The binder covered one face of the β-sheet of a DUF493 domain-containing protein from Bacteroidota, together with an adjoining loop, part of a helix and the C-terminal tail.

Target sequence: MKQDFEGLRKKLYKISFPDLYLFKFIVKSDVKKIAQIEALFNSDNAQIRLTESSKGTFVSISVKEIMLSSDEIINIYIQSSKIEGVIAL

Starting binder sequence: SESEEFKEILSILIEILKYLIREEKLSKFNEKTIEDLTNVPMAMLEIADELEEEGYDINSPEARAAFFRRLGAYIRRAAARQ

Here is the predicted structure of the unmutated complex.
Amino acid sequence: MKQDFEGLRKKLYKISFPDLYLFKFIVKSDVKKIAQIEALFNSDNAQIRLTESSKGTFVSISVKEIMLSSDEIINIYIQSSKIEGVIAL
Amino acid sequence: SESEEFKEILSILIEILKYLIREEKLSKFNEKTIEDLTNVPMAMLEIADELEEEGYDINSPEARAAFFRRLGAYIRRAAARQ
């Protein structure tokens, strides 16, 4: 997990900020888990979309939000990693 | 537990897909393509959950075969929709 974020941080150096970044997460369909992910973002500015798996067992959460730095993006990944069962893409 | 070996295989496949999705997001991404790629790990997780609910021993050769057959069918259906 820690190594994945450092590799990602290197790739983010190439981004010119501000950048409209697309986050994607997969969780089991659970209102509480979805709310925990949504709480990581500014509800006034984030564009959030949910997509269910074929049987609705899982949901993917797509969030577009303007990020001001690579550190802001990495912090979202770190905070999401603290939520059990969340896969951050 | 009886799902540990399969969970390791699934984890590796998901890590490969995470890499591909992140590359698409950072370079030449198209939102439709990213969505289609995201649906693959989601389908994988759902198929694994289905097999456990159906009573498969998830570490058995039978479960692994069923998993890849269902995943292959999913991918072919998804490709046909393109």

In the starting design, the binder's first helix lay against target Ile87 and Leu89 in the tail. Its second helix crossed target Ile26 and Phe58 on the sheet and reached the loop from Ser53 to Thr57. All structures and binding outcomes were computed, and none was measured in an experiment. Each candidate was made from the best design so far and compared with it. Residues belong to the binder unless identified as the target's.

## Candidate 1: positions 22 and 50

Arg22Phe/Glu50Lys was computed to be unfavorable. Arg22 had hydrogen-bonded to the backbone of target Ala88 and Leu89, whereas phenylalanine, unable to donate such bonds, packed against target Leu8, Lys11 and Leu12. At position 50, a salt bridge to target Lys55 gave way to two neighboring positive charges. Either change could have been responsible, and neither was kept.

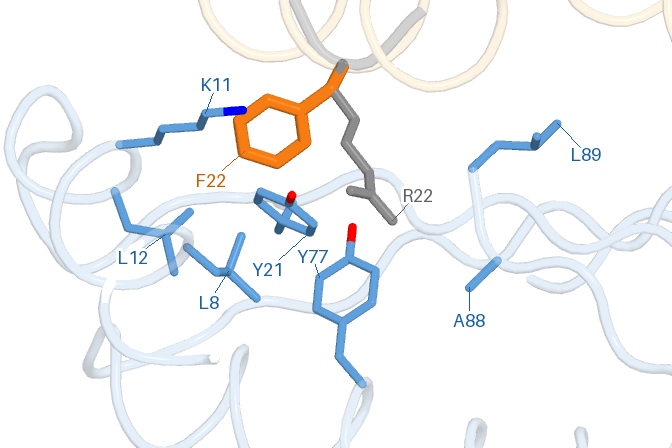
Arg22Phe is shown near target Leu8, Lys11, Leu12 and Leu89, with the old side chain gray, the new one orange and target residues blue. Each close-up shows one of several predicted models, with close polar atoms joined by dashes; the text counts only contacts that most of the models share.

## Candidate 2: positions 35 and 45

Glu35Val/Leu45Met was far inferior by the score and was discarded. Glu35 had only grazed the target, while Leu45 had rested against target Phe58. Flexible methionine may suit that ring less well than leucine, and valine favors helices less than glutamate does. The complex could not be modeled reliably, however, so no new contacts could be assigned.

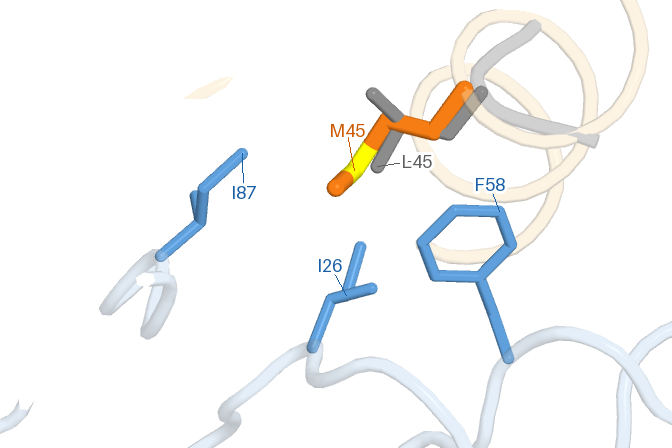
Leu45Met is shown with target Ile26, Phe58 and Ile87.

## Candidate 3: positions 2 and 29

Glu2Leu/Phe29Lys was predicted to stabilize the complex and became the best design so far. Neither position touched the target consistently, before or after. Elsewhere, Glu46 gained packing against target Ser54, and Lys18 lost its packing against target Leu89. These small shifts did not explain the improvement.

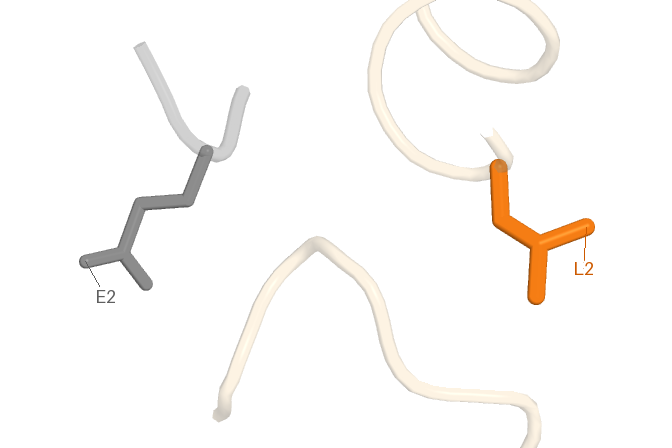
Glu2Leu is shown with the old binder laid onto the new pose and no target residue close enough to draw.

## Candidate 4: positions 18, 25 and 28

Lys18Gly/Lys25Arg/Lys28Leu was computed to be strongly unfavorable and was dropped. Arginine preserved the hydrogen bonds of Lys25 and added one to target Tyr21. Leucine, however, lost both the salt bridge from Lys28 to target Asp19 and a hydrogen bond to the backbone of target Leu20. Position 18 made little contact either way, but glycine may have weakened the first helix.

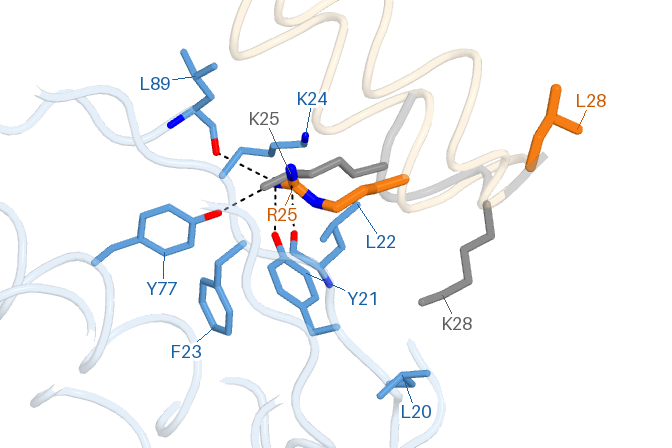
Lys25Arg and Lys28Leu are shown with target Leu20, Tyr21, Leu22, Tyr77 and Leu89.

## Candidate 5: positions 18 and 41

Lys18Ile/Pro41Leu was superior by the score, and both replacements were carried forward. Where lysine had skimmed the target's tail, isoleucine packed against target Leu89, as Ile14 and Leu17 now also did, although Arg22 lost its hold there. Leu41 retained proline's contact with target Ile26. Better nonpolar packing and removal of a proline from the second helix were both plausible contributors.

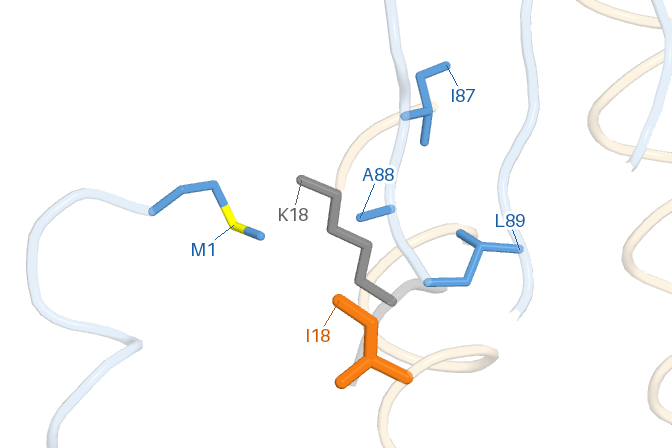
Lys18Ile is shown beside target Ile87, Ala88 and Leu89.

## Candidate 6: positions 5, 43 and 49

Glu5Asp/Ala43Glu/Asp49Ser left the score essentially unchanged and was not adopted. Position 5 stayed out of the interface. Serine gave up the salt bridge from Asp49 to target Lys28, while Glu43 made a new hydrogen bond to target Ser54 and Glu46 lost some of its loop contacts. The gains and losses may have offset one another.

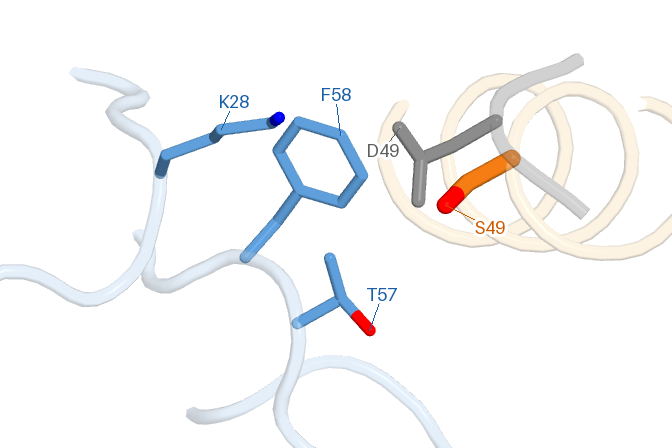
Asp49Ser is shown with target Lys28, Thr57 and Phe58.

## Candidate 7: positions 21 and 22

Ile21Tyr/Arg22Glu was predicted to destabilize the complex greatly and was rejected. Tyrosine packed against target Lys24 and Leu89, as isoleucine had, and position 22 exchanged packing against target Leu8 for a salt bridge to target Lys11. Meanwhile Ile14 and Leu17 lost contact with the target's tail. The bulkier ring may have displaced the helix, but the contacts did not account for so large a penalty.

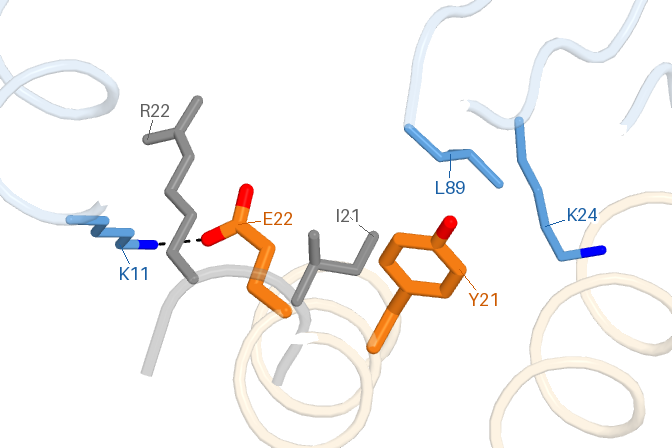
Ile21Tyr and Arg22Glu are shown near target Lys11, Lys24 and Leu89, with the old binder laid onto the new pose.

## Candidate 8: positions 31, 45 and 46

Glu31Gln/Leu45Asn/Glu46Arg was computed to be highly unfavorable and was set aside. No dependable pose emerged. Glu31 had paired with target Lys64, Leu45 had covered target Phe58, and Glu46 had hydrogen-bonded along the target loop from Ser53 to Thr57. Neutralizing the first, making the second polar and reversing the charge of the third probably undermined several attachments at once.

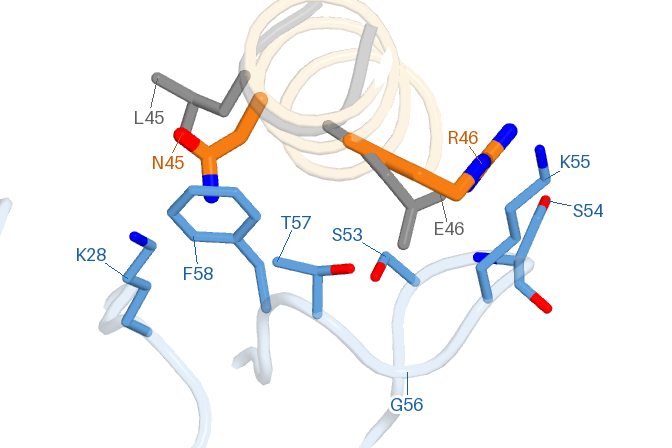
Glu46Arg and Leu45Asn are shown near target Ser53 through Phe58, with the variant laid onto the earlier design's pose.

## Candidate 9: positions 21 and 31

Ile21Met/Glu31Asp proved inferior by the score and was not retained. Methionine kept isoleucine's contact with target Leu89 but lost that with target Lys24. Aspartate, one carbon shorter than glutamate, scarcely reached target Lys64, and the salt bridge disappeared. Even these conservative replacements appeared to disturb the fit.

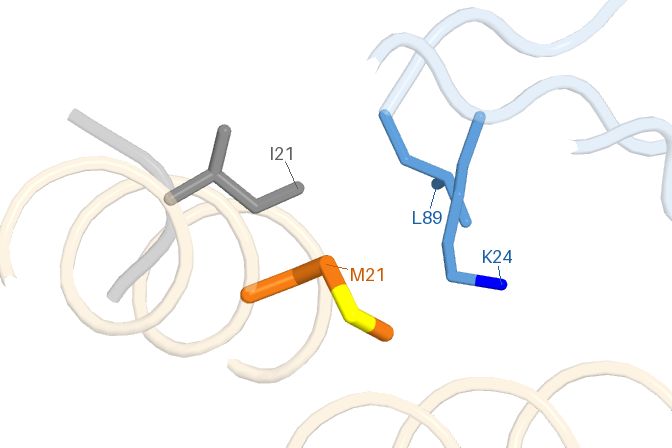
Ile21Met is shown with target Lys24 and Leu89, the old binder being laid onto the new pose.

## Candidate 10: positions 22, 25 and 34

Arg22Pro/Lys25Leu/Ile34Leu was predicted to be strongly destabilizing and was abandoned. Position 22 lost its packing against target Leu8, and position 25 lost a salt bridge to target Asp19. Leu34 still touched target Lys24 and added target Leu22. Proline, which lacks the backbone hydrogen that a helix needs, may have distorted the first helix and compounded the loss of the charge pair.

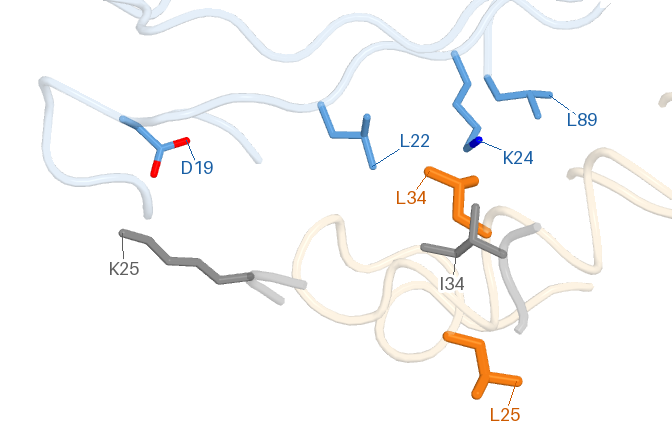
Ile34Leu and Lys25Leu are shown with target Asp19, Leu22, Lys24 and Leu89.

## Candidate 11: positions 26 and 41

By the score, Leu26Lys/Leu41His was greatly inferior, and both leucines stayed. They had packed against target Leu22 and Ile26, respectively. The candidate's placement was too uncertain to describe, but bringing charged or polar groups against these nonpolar side chains probably cost solvation without supplying a partner.

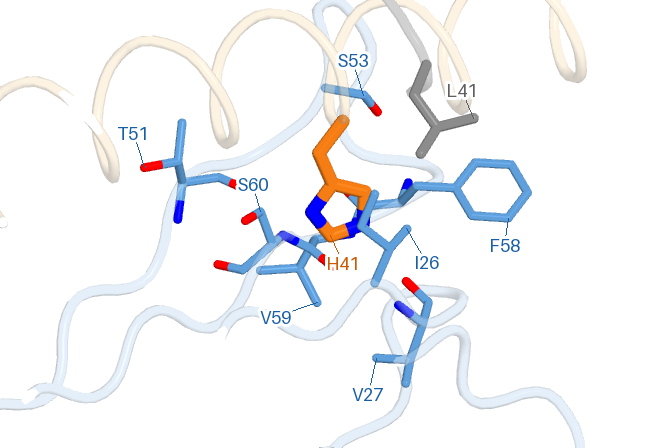
Leu41His is shown near target Ile26, Phe58 and Ser60, with the variant laid onto the earlier design's pose.

## Candidate 12: positions 22 and 41

Arg22Val/Leu41Val was computed to be about neutral and was not carried forward. Val22 kept the contact with target Leu8 and added target Lys11, while Val41 still met target Ile26. This suggested that arginine was not essential at position 22 and that a smaller aliphatic side chain could serve at position 41.

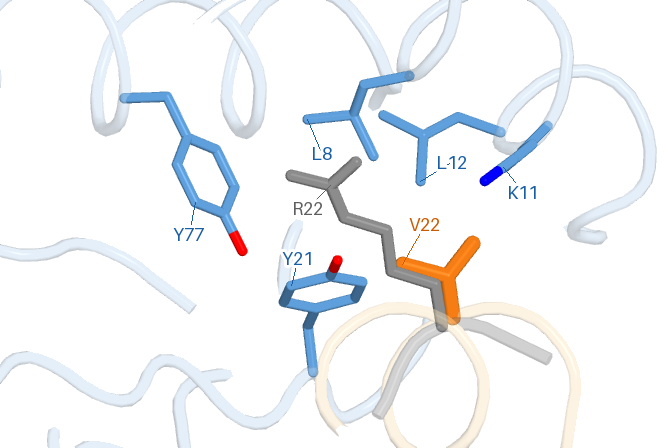
Arg22Val is shown with target Leu8, Lys11, Leu12 and Tyr21.

## Candidate 13: positions 38 and 74

Thr38Asp/Tyr74Glu had no clear effect on predicted stability, so the best design so far stood. Position 38 traded packing against target Ile26 for a salt bridge to target Lys24 and a hydrogen bond to target Ser60. Glu74 hydrogen-bonded to target Ser54, which tyrosine had only brushed. The new polar bonds may merely have repaid the lost packing and the cost of shedding water.

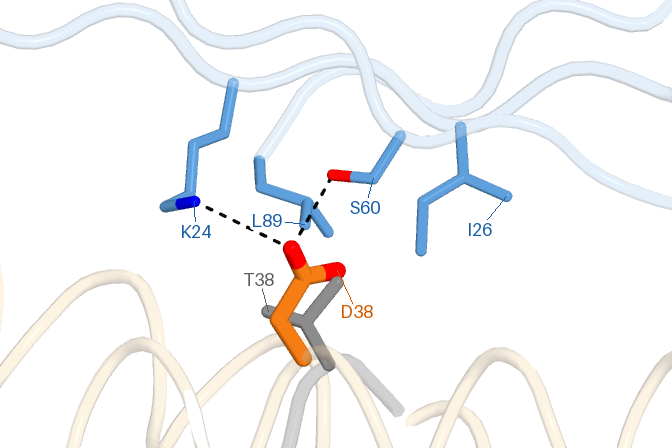
Thr38Asp is shown among target Lys24, Ile26, Ser60 and Leu89.

## Candidate 14: positions 15 and 18

Glu15Lys/Ile18Asp scored about level with the best design so far and was not kept. Position 15 made no lasting contact in either form. Asp18 gave up isoleucine's packing against target Leu89 and formed a salt bridge to target Lys11. Position 18 thus seemed able to use either a nonpolar or a charged partner.

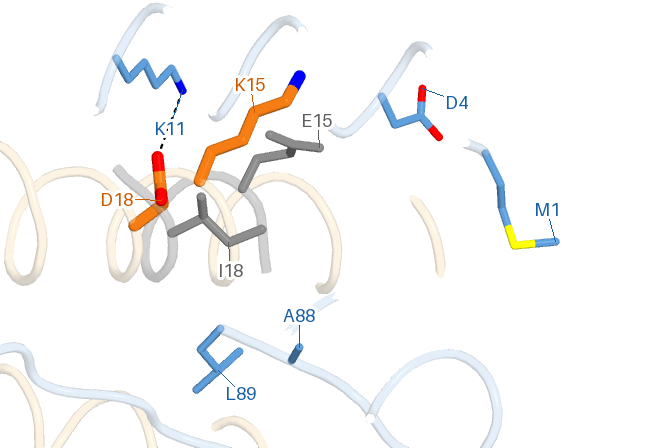
Ile18Asp and Glu15Lys are shown with target Lys11, Ala88 and Leu89.

## Candidate 15: positions 30, 40 and 50

Asn30Pro/Val40Leu/Glu50Asp was computed to be favorable and became the best design so far. Positions 30 and 40 remained outside the interface, and Asp50 preserved the packing and salt bridge with target Lys55. Ile18 and Arg22 gained contacts with the target's tail as Ile14 and Leu17 lost theirs, but a similar shift in candidate 13 had brought no benefit. Proline may instead have stiffened the binder's loop, or leucine strengthened its second helix.

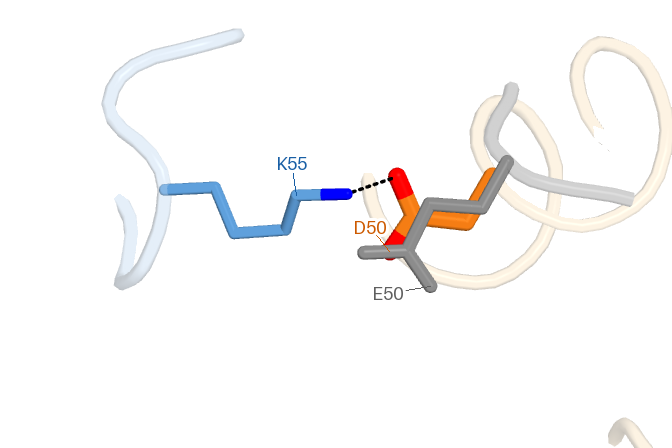
Glu50Asp is shown beside target Lys55.

## Candidate 16: positions 26, 31 and 34

Leu26Phe/Glu31Asp/Ile34Trp was predicted to destabilize the complex and was discarded. Phe26 added target Leu12 to leucine's contacts, and Trp34 met target Leu22 and Lys24, as isoleucine had. Asp31 again failed to pair with target Lys64, while Lys25 lost packing and Lys28 lost its salt bridge to target Asp19. The larger rings apparently did not compensate and may have crowded their neighbors.

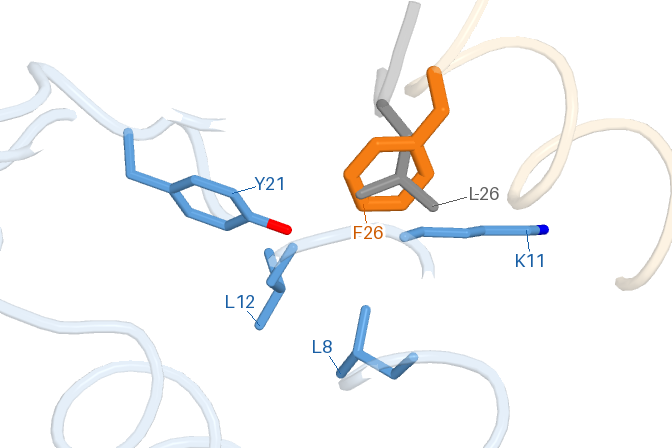
Leu26Phe is shown with target Leu8, Lys11, Leu12 and Tyr21.

## Candidate 17: positions 18 and 46

Ile18Val/Glu46Arg was inferior by the score and was rejected. Valine still touched target Leu89 but no longer reached target Ile87. Glu46 had hydrogen-bonded to the side chains of target Ser53 and Thr57 and to the backbone from target Ser54 through Thr57, whereas arginine bonded only to target Ser54. A carboxylate can accept hydrogen bonds from backbone amides and arginine cannot, which probably contributed.

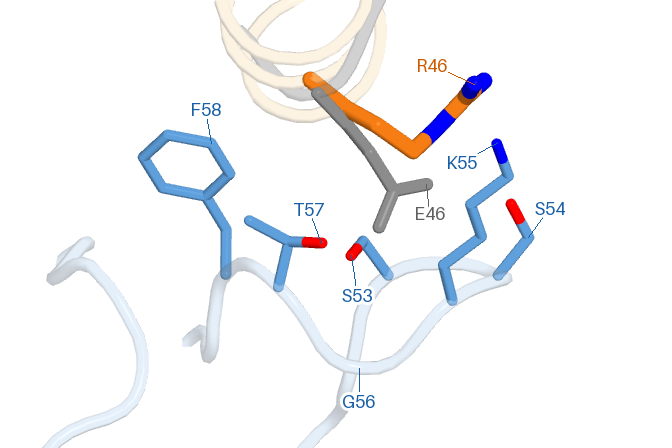
Ile18Val's companion replacement, Glu46Arg, is shown with target Ser53 through Phe58.

## What the predictions favored

Candidate 15 was the best design overall, far superior to the start by the score and with a confidently predicted interface. It carried Glu2Leu/Lys18Ile/Phe29Lys/Asn30Pro/Val40Leu/Pro41Leu/Glu50Asp.

Final binder sequence: SLSEEFKEILSILIEILIYLIREEKLSKKPEKTIEDLTNLLMAMLEIADDLEEEGYDINSPEARAAFFRRLGAYIRRAAARQ

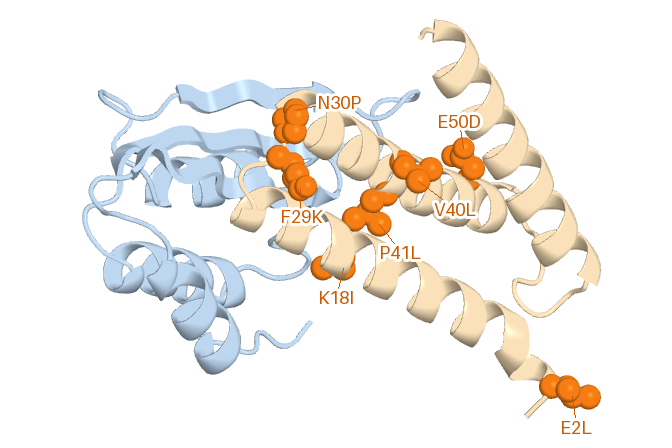
The final complex is shown with the target pale blue, the binder pale orange and side chains that differ from the start as orange spheres.

Because replacements were always tried together, preferences at single positions remained inferences. The predictions favored a nonpolar center on the second helix, with Leu41 and Met42 against target Ile26 and Leu45 against target Phe58. They also favored aliphatic side chains at Ile21, Leu26 and Ile34, against target Leu89, Leu8 and Leu22, respectively. Ile18 covered target Ile87 and Leu89, although that position was more tolerant, as were positions 38 and 49.

Around this packing, the favored design used Glu46 to hydrogen-bond to the target loop from Ser53 to Thr57, an acid at position 50 for target Lys55, and the full reach of Glu31 for target Lys64. Lys25 bonded to target Tyr77 and nearby backbone, and Lys28 paired with target Asp19. The predictions disfavored candidates with positive charge at 46 or 50, polar side chains at 26, 41 or 45, aromatic rings at 21, 26 or 34, leucine at 25 or 28, or glycine or proline within the first helix.